# Reading a Binding Site: A Minibinder on an AraC-Type Arabinose-Binding Domain

An arginine lies in the strands of this site with a glutamate close by, so one small patch of the target carries both charges. What should a binder place against it? The target is an AraC-type arabinose-binding/dimerisation domain-containing protein, and the binder is a minibinder of 63 residues. The structures and binding effects described here are all computed estimates, and only experiments could confirm them.

Target sequence: MKFYKIDQSVDVVETPVEERGRLIRHLHLAKGKEIPEHKADALVTVVCLEGKVNFTALGETVQMLPGTFLTMEPNELHSLYGVEESHVLVIQQLIY

Starting binder sequence: MEIKELKKIVEEMMEEVRELMREEEEKHPLLSRRGSRIWDKLLIIYMFLQGARDALEEMEKEQ

Modelled complex:
Amino acid sequence: MKFYKIDQSVDVVETPVEERGRLIRHLHLAKGKEIPEHKADALVTVVCLEGKVNFTALGETVQMLPGTFLTMEPNELHSLYGVEESHVLVIQQLIY
Amino acid sequence: MEIKELKKIVEEMMEEVRELMREEEEKHPLLSRRGSRIWDKLLIIYMFLQGARDALEEMEKEQ
């Protein structure tokens, strides 16, 4: 068992886990900043830990609050906009 | 150079960084790989450019 705590002082992004086809990233998204549209060839889970994020994919925008999460299929284009200062967990998993 | 011209240069840099990020996305399924964080470093650069653009926008409002 490995235990993790996000570094809330990280400037933009950290990757505490990268192993066995799994990547776990922590994003620190400042208020009013965007993460531009991008994709991953993996199954993606996004979890809002703190703040408020507008998450856009497939022409839809959802507002993520703490305790909400979503999943995406591989190669779905998505972007994030920080409505407030936010902390987001992104879990990416290779398809085998 | 006027503030609006400097802002345009910053915006052009942002577009170039986005293109580099797209190129990395095509190379790597997970956007990052062990021992490399090129996409992450490009994101960091993009975030700083957004800060610069926003500051220049504020300066334009003060004119």

The arginine is the target's R25, and the glutamate is E18. Around them lie a greasy area that includes V12 and I35, a basic residue at K33, and a loop running through H38, K39 and D41. In the starting model, two binder helices and the loop joining them cover this surface. On helix 2, binder R37 pairs with target E18, D40 with R25, and D54 with K33, while L43 and M47 cover V12 and I35. Each variant below changes the parent, meaning the best design so far.

## The E18 and R25 patch, and the loop at D41

Problem: The mutations are E15K on helix 1, and S36R and A55K on helix 2. What might three new positive charges do beside a patch that holds both signs?

Solution: Predicted binding is stronger, and this variant becomes the parent. S36 had no steady contact with the target. R36 forms a salt bridge with target E18 and lies against L23 and R25. The pairing with E18 probably helps, even though R25 is a like charge nearby. Neither K15 nor K55 touches the target, and binder L30 loses its contacts with L23 and Q92. The three mutations were not separated, so R36 is only the likeliest contributor.

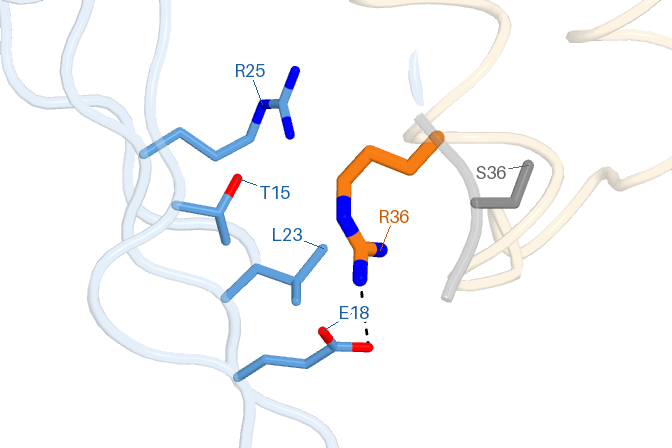
Close-up of S36R, with the old side chain gray, the new one orange and target residues T15, E18, L23 and R25 blue; the old binder is laid onto the new pose. Here and below, any dashes link polar atoms that lie close in one sampled model; the description keeps to bonds found in a majority of the models.

Problem: Now L30S, in the loop between the helices, is paired with A52V on helix 2. Does the loop do better with a greasy side chain or a small polar one?

Solution: The modelled interface improves, and both mutations are carried forward. In the parent, L30 had no steady contact left. The S30 side chain hydrogen-bonds to the backbone of target D41 and rests against that residue. A small polar group plausibly suits this polar stretch of loop. V52 touches nothing on the target, and M47 loses its contact with I35, so the credit can't be divided with certainty.

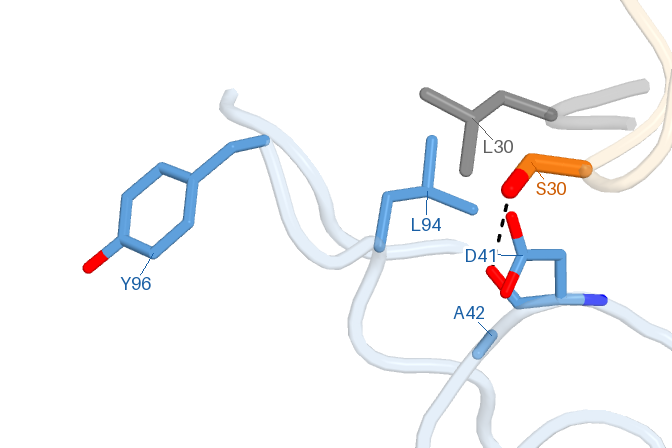
Close-up of L30S, with target residues D41, A42, L94 and Y96.

Problem: R33K, near the start of helix 2, is tested alone. Is one positive side chain as good as another here?

Solution: The mutation is predicted to be harmless, ranking about level, and the parent stays as it was. R33 both lies against target E18 and forms a salt bridge with it. K33 keeps the first contact, but the model no longer shows the salt bridge. The positive charge remains near E18, which may be why so little changes.

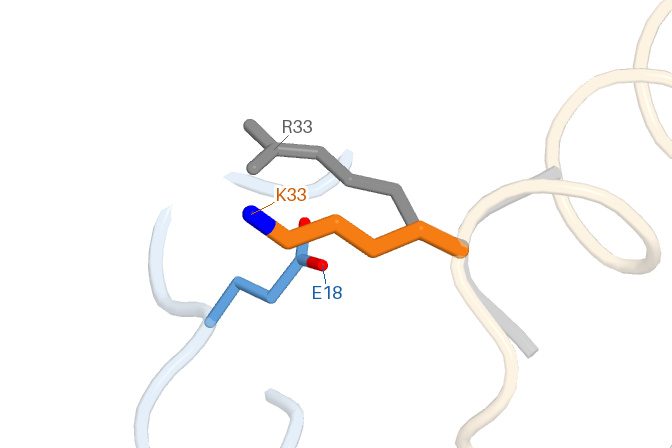
Close-up of R33K, with target residue E18.

Problem: Three helix 2 mutations arrive together: R36H, D40Y and Q50H. Can rings replace two charged side chains and an amide?

Solution: This variant is much less likely to bind, by the model, and the parent is kept. In the parent, R36 pairs with target E18, D40 pairs with R25, and Q50 lies against K33 and E34 while hydrogen-bonding to E34's backbone. For the variant, the model finds no placement it trusts, so there are no new contacts to interpret. All three positions change at once, and the loss can't be assigned to any one of them.

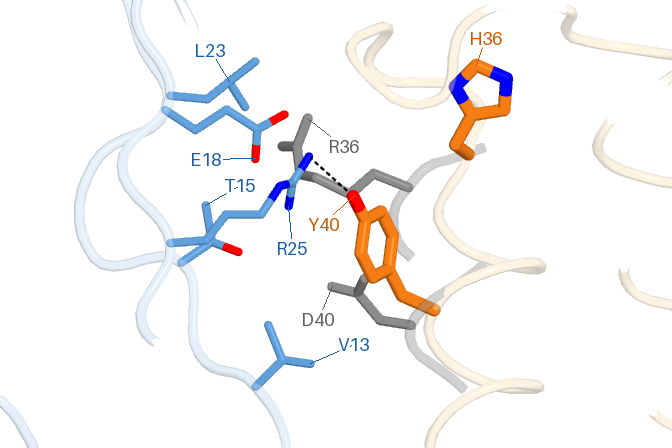
Close-up of D40Y and R36H, with target residues V13, T15, E18, L23 and R25.

Problem: E25Q sits at the end of helix 1, with P29I and S30T in the loop that follows. How much do these modest swaps matter?

Solution: They make little difference: the variant ranks about the same, and the parent stays. Q25 keeps the side-chain hydrogen bond to the backbone of target K39 and the contact with H38. T30 loses the hydrogen bond to D41's backbone and only grazes L23 and D41. I29 has no steady contact, where P29 had a slight one. Binder L31 meanwhile gains L94. Gains and losses may roughly cancel, though the contacts can't prove it.

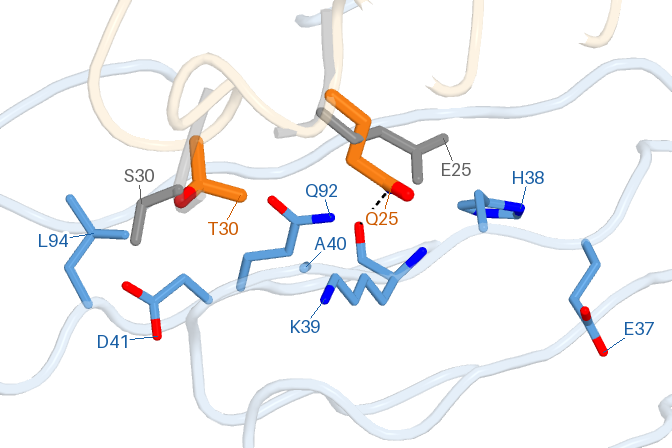
Close-up of E25Q and S30T, with target residues E37, H38, K39, A40, D41, Q92 and L94.

## The strand face from V13 to R25, and the turn near L94

Problem: R36L and I44F both enlarge the greasy surface of helix 2. Is extra hydrophobicity welcome here?

Solution: The variant ranks lower, so the parent remains. L36 still lies against target L23 and R25 but can't form the salt bridge with E18. F44 moves from V12 to D11, while binder L31 picks up G21, L23 and L94. The added contacts don't compensate in the prediction. Losing the charge pair at E18 is a reasonable suspect, but I44F came along with it.

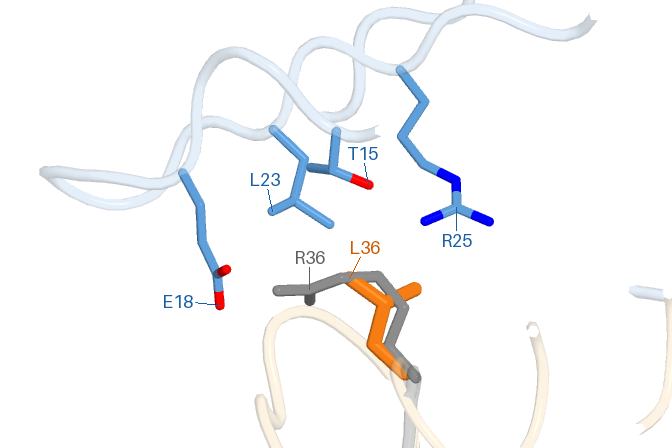
Close-up of R36L, with target residues T15, E18, L23 and R25.

Problem: On helix 2, D40W and Y46I exchange polar character for bulk or grease, while D54E lengthens an acid. Will the helix hold its place?

Solution: The modelled interface deteriorates badly, and the parent is retained. W40 covers target V13, R25 and L27, but the salt bridge from D40 to R25 is gone. I46 loses the hydrogen bond to E34 and merely grazes P36. E54 still pairs with K33. The whole pose shifts, and binder R33 and R36 both lose their salt bridges with E18. The bulk of tryptophan may contribute, but the mutations aren't separated.

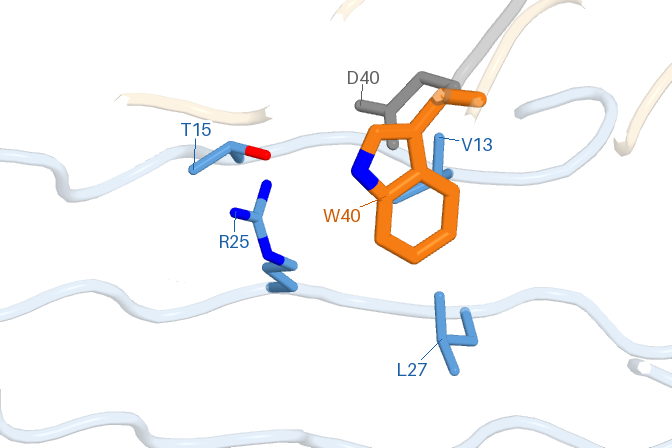
Close-up of D40W, with target residues V13, T15, R25 and L27.

Problem: I3P and E24V lie on helix 1, and L31S lies in the loop. What can be expected from positions with no steady contact in the parent?

Solution: This variant is more likely to bind, by the model, and it becomes the new parent. The contacts don't explain why. P3 and V24 still miss the target, and S31 only brushes L94. The gain belongs to the set of three, with no way of telling which one matters.

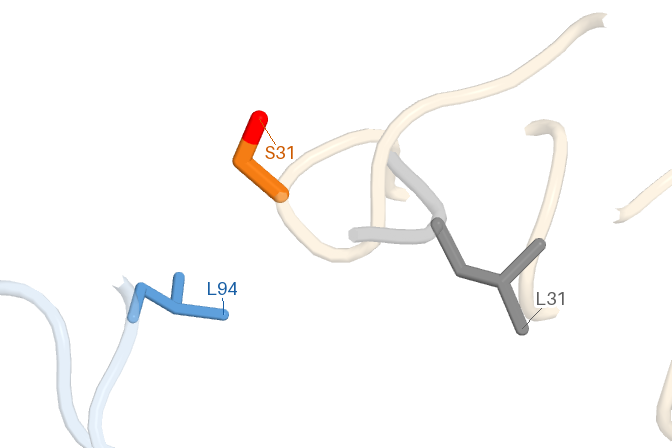
Close-up of L31S, with target residue L94; the old binder is laid onto the new pose.

Problem: S31F in the loop comes with R36Y and D54N on helix 2. Can aromatic contact make up for two lost charges?

Solution: Predicted binding is far weaker, and the parent stands. F31 reaches target Q92. Y36 touches T15, E18 and L23 and hydrogen-bonds to E18, but it can't keep R36's salt bridge. N54 likewise loses the salt bridge with K33 and only grazes G32 and K33. Binder R37 gains a salt bridge with E18, which is not enough in the prediction. The loss of charge at two sites fits the result, but F31 could share the blame.

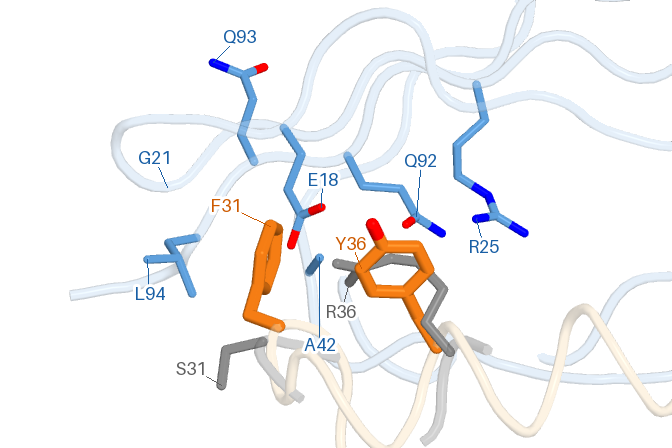
Close-up of R36Y and S31F, with target residues E18, G21, R25, A42, Q92, Q93 and L94.

## The greasy pocket at V12 and I35

Problem: D40Y and L43F sit close together on helix 2. Does this part of the site have room for two rings?

Solution: The pair is predicted to be harmful, and the parent is unchanged. Y40 touches target V13 and R25 and hydrogen-bonds to R25, in place of D40's salt bridge. F43 keeps V12 and I35 and adds V13. Elsewhere, M21 loses P36, and both R33 and R36 lose their packing against E18. The larger rings may disturb these neighbors, but either mutation could be responsible.

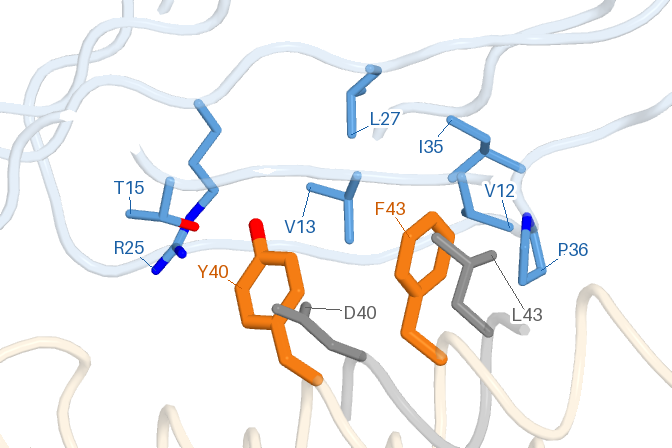
Close-up of L43F and D40Y, with target residues V12, V13, T15, R25, L27, I35 and P36.

Problem: E26M on helix 1 joins R36M and L43F on helix 2. What happens when two charges give way to flexible, greasy side chains?

Solution: The variant ranks far lower, and the parent is kept. M26 has no steady contact, where E26 had a salt bridge with target K39. M36 still meets E18 and L23 but loses the salt bridge with E18. F43 gains V13 and L27. Methionine can't replace either charge pair, which probably hurts, though F43 is not cleared.

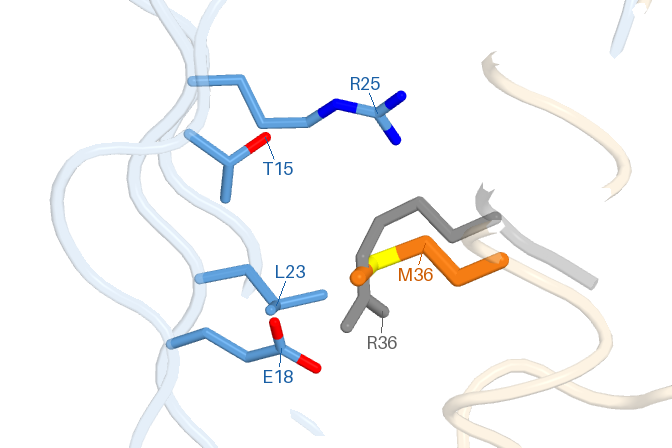
Close-up of R36M, with target residues T15, E18, L23 and R25.

Problem: S30E places an acid in the loop, while R36S and I44K alter helix 2. Is polarity enough, or does its kind matter?

Solution: The modelled interface deteriorates, so the parent carries on. S30 had hydrogen-bonded to the backbone of target D41, whereas E30 brings a like charge near D41 and touches L94. S36 hydrogen-bonds to R25 but gives up the salt bridge with E18. K44 still covers V12 and adds V13. Repulsion at D41 is a plausible part of the cost, alongside the loss at E18.

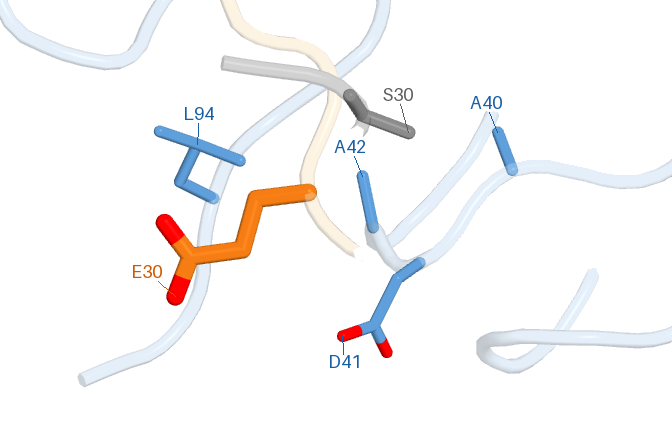
Close-up of S30E, with target residues A40, D41, A42 and L94.

## The H38 and K39 edge, and D41 again

Problem: E25N, at the end of helix 1, is tested alone. What does a shorter, neutral side chain do beside H38 and K39?

Solution: It is predicted to be helpful, and N25 enters the parent. N25 still touches target H38 and hydrogen-bonds through its side chain to K39's backbone, and it now also lies against K39. Binder W39 gains I35, while S30 loses its packing against D41. These changes are small and give only a partial explanation. The gain does belong to this mutation, since nothing else changed.

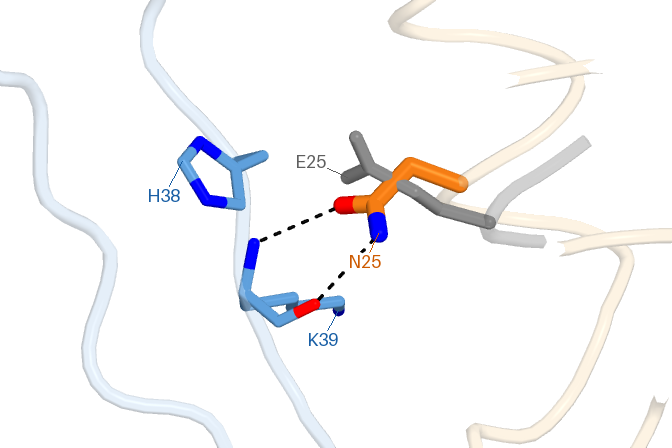
Close-up of E25N, with target residues H38 and K39.

Problem: S30D in the loop is combined with L43F on helix 2. Could a shorter acid fit at position 30?

Solution: This variant is much less likely to bind, by the model, and the parent stays. S30 had hydrogen bonds to target D41 from both its backbone and its side chain. D30 has none of them, and instead touches A40 and hydrogen-bonds to Q92. F43 again adds V13 and L27, but W39 loses I35 and D40 loses V13. Two acids close together would tend to repel, which may explain the lost D41 contacts, with L43F a possible second cause.

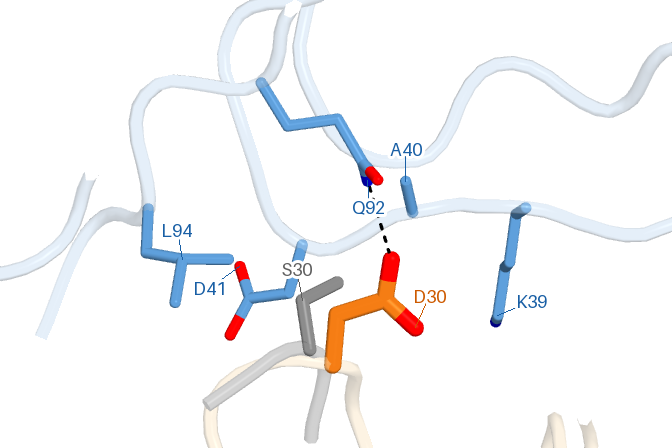
Close-up of S30D, with target residues K39, A40, D41, Q92 and L94.

## From E18 across to K33

Problem: R33W, on helix 2, stands alone. Can a large aromatic side chain do the work of a positive one?

Solution: Predicted binding is weaker, and R33 stays in the parent. R33 packs against target E18 and forms a salt bridge with it, while W33 hardly reaches E18. Tryptophan has no positive charge to offer the glutamate. That fits the earlier result with K33, which kept its charge and its packing and ranked level.

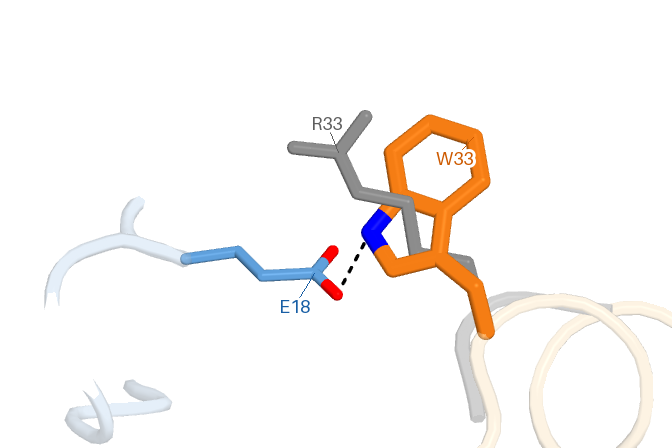
Close-up of R33W, with target residue E18.

Problem: R36S, I44V and G51H all fall on helix 2. What is the effect of trimming two side chains and adding a ring?

Solution: The variant ranks lower than the parent, which is kept. S36 has no steady contact, so the salt bridge with target E18 and the packing on L23 disappear. V44 still covers V12, and H51 touches K33 as slightly as G51 did. Binder S30 also loses its hydrogen bonds to D41. Serine is too short and uncharged to replace arginine, a likely cause that the grouping leaves unproven.

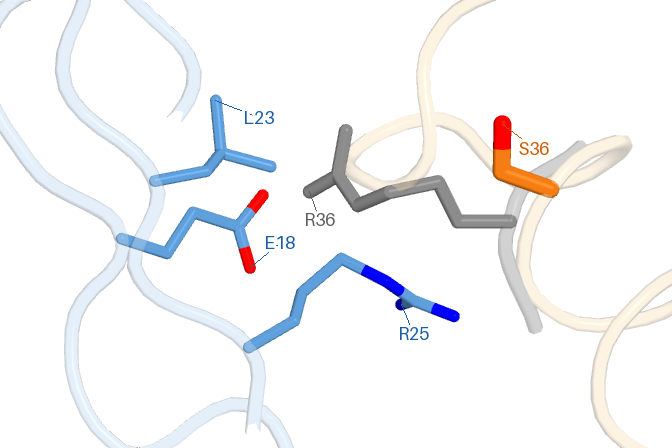
Close-up of R36S, with target residues E18, L23 and R25.

Problem: L43R and Q50Y change the middle of helix 2. Can a charge sit where leucine was?

Solution: The prediction is strongly unfavorable, and the parent is untouched. L43 covers target V12 and I35, and Q50 touches K33 and hydrogen-bonds to E34's backbone. The variant gets no placement the model trusts, so its new contacts can't be read. A charge facing a greasy pocket is a likely problem, but Q50Y may matter too.

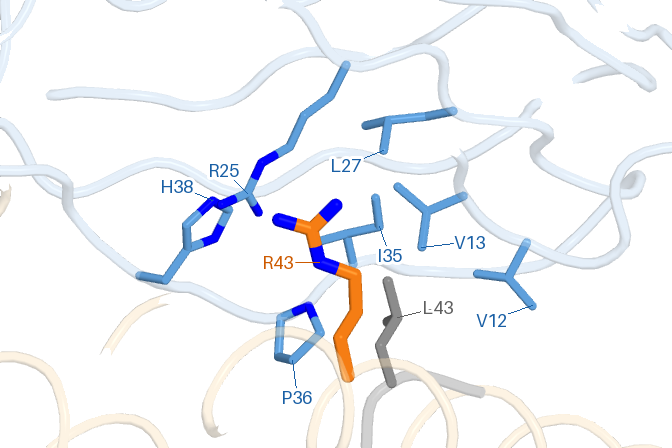
Close-up of L43R, with target residues V12, V13, R25, L27, I35, P36 and H38.

The best design overall is therefore the E25N variant, which also carries E15K, S36R, A55K, L30S, A52V, I3P, E24V and L31S. It is predicted to bind far better than the starting design.

Final binder sequence: MEPKELKKIVEEMMKEVRELMREVNEKHPSSSRRGRRIWDKLLIIYMFLQGVRDKLEEMEKEQ

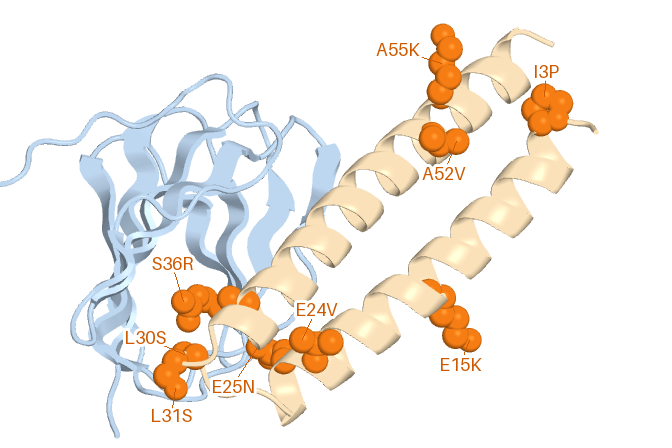
The whole final complex, with the target pale blue, the binder pale orange and the side chains that differ from the start shown as orange spheres.

## What this target wants from a binder

The predictions favor positive side chains facing target E18. At binder position 33, arginine and lysine rank level, while tryptophan alone ranks lower. At position 36, arginine is the side chain to keep: histidine, leucine, tyrosine, methionine and serine all appear in weaker variants, though always with other mutations.

Opposite R25, they favor an acid. D40 supplies it, and the variants with tyrosine or tryptophan there rank lower, again in company. D54 does similar work at K33, and Q50 and Y46 add polar contacts at E34.

Against V12 and I35, the favored side chain is greasy and of moderate size. L43 fits this description. Phenylalanine there gains contacts, yet every variant carrying it ranks lower, and the arginine variant fares badly too. None of these tests isolates position 43.

At the loop by D41, a small polar residue such as S30 looks best. It seems wise to avoid acids there, although both were tested alongside other mutations. Beside H38 and K39, N25 has the clearest support, because it was tested alone and improved the prediction.

The broad lesson is that more contact is not the same as better predicted binding. Several variants gained greasy or aromatic contacts and still ranked lower, often after losing a charge pair.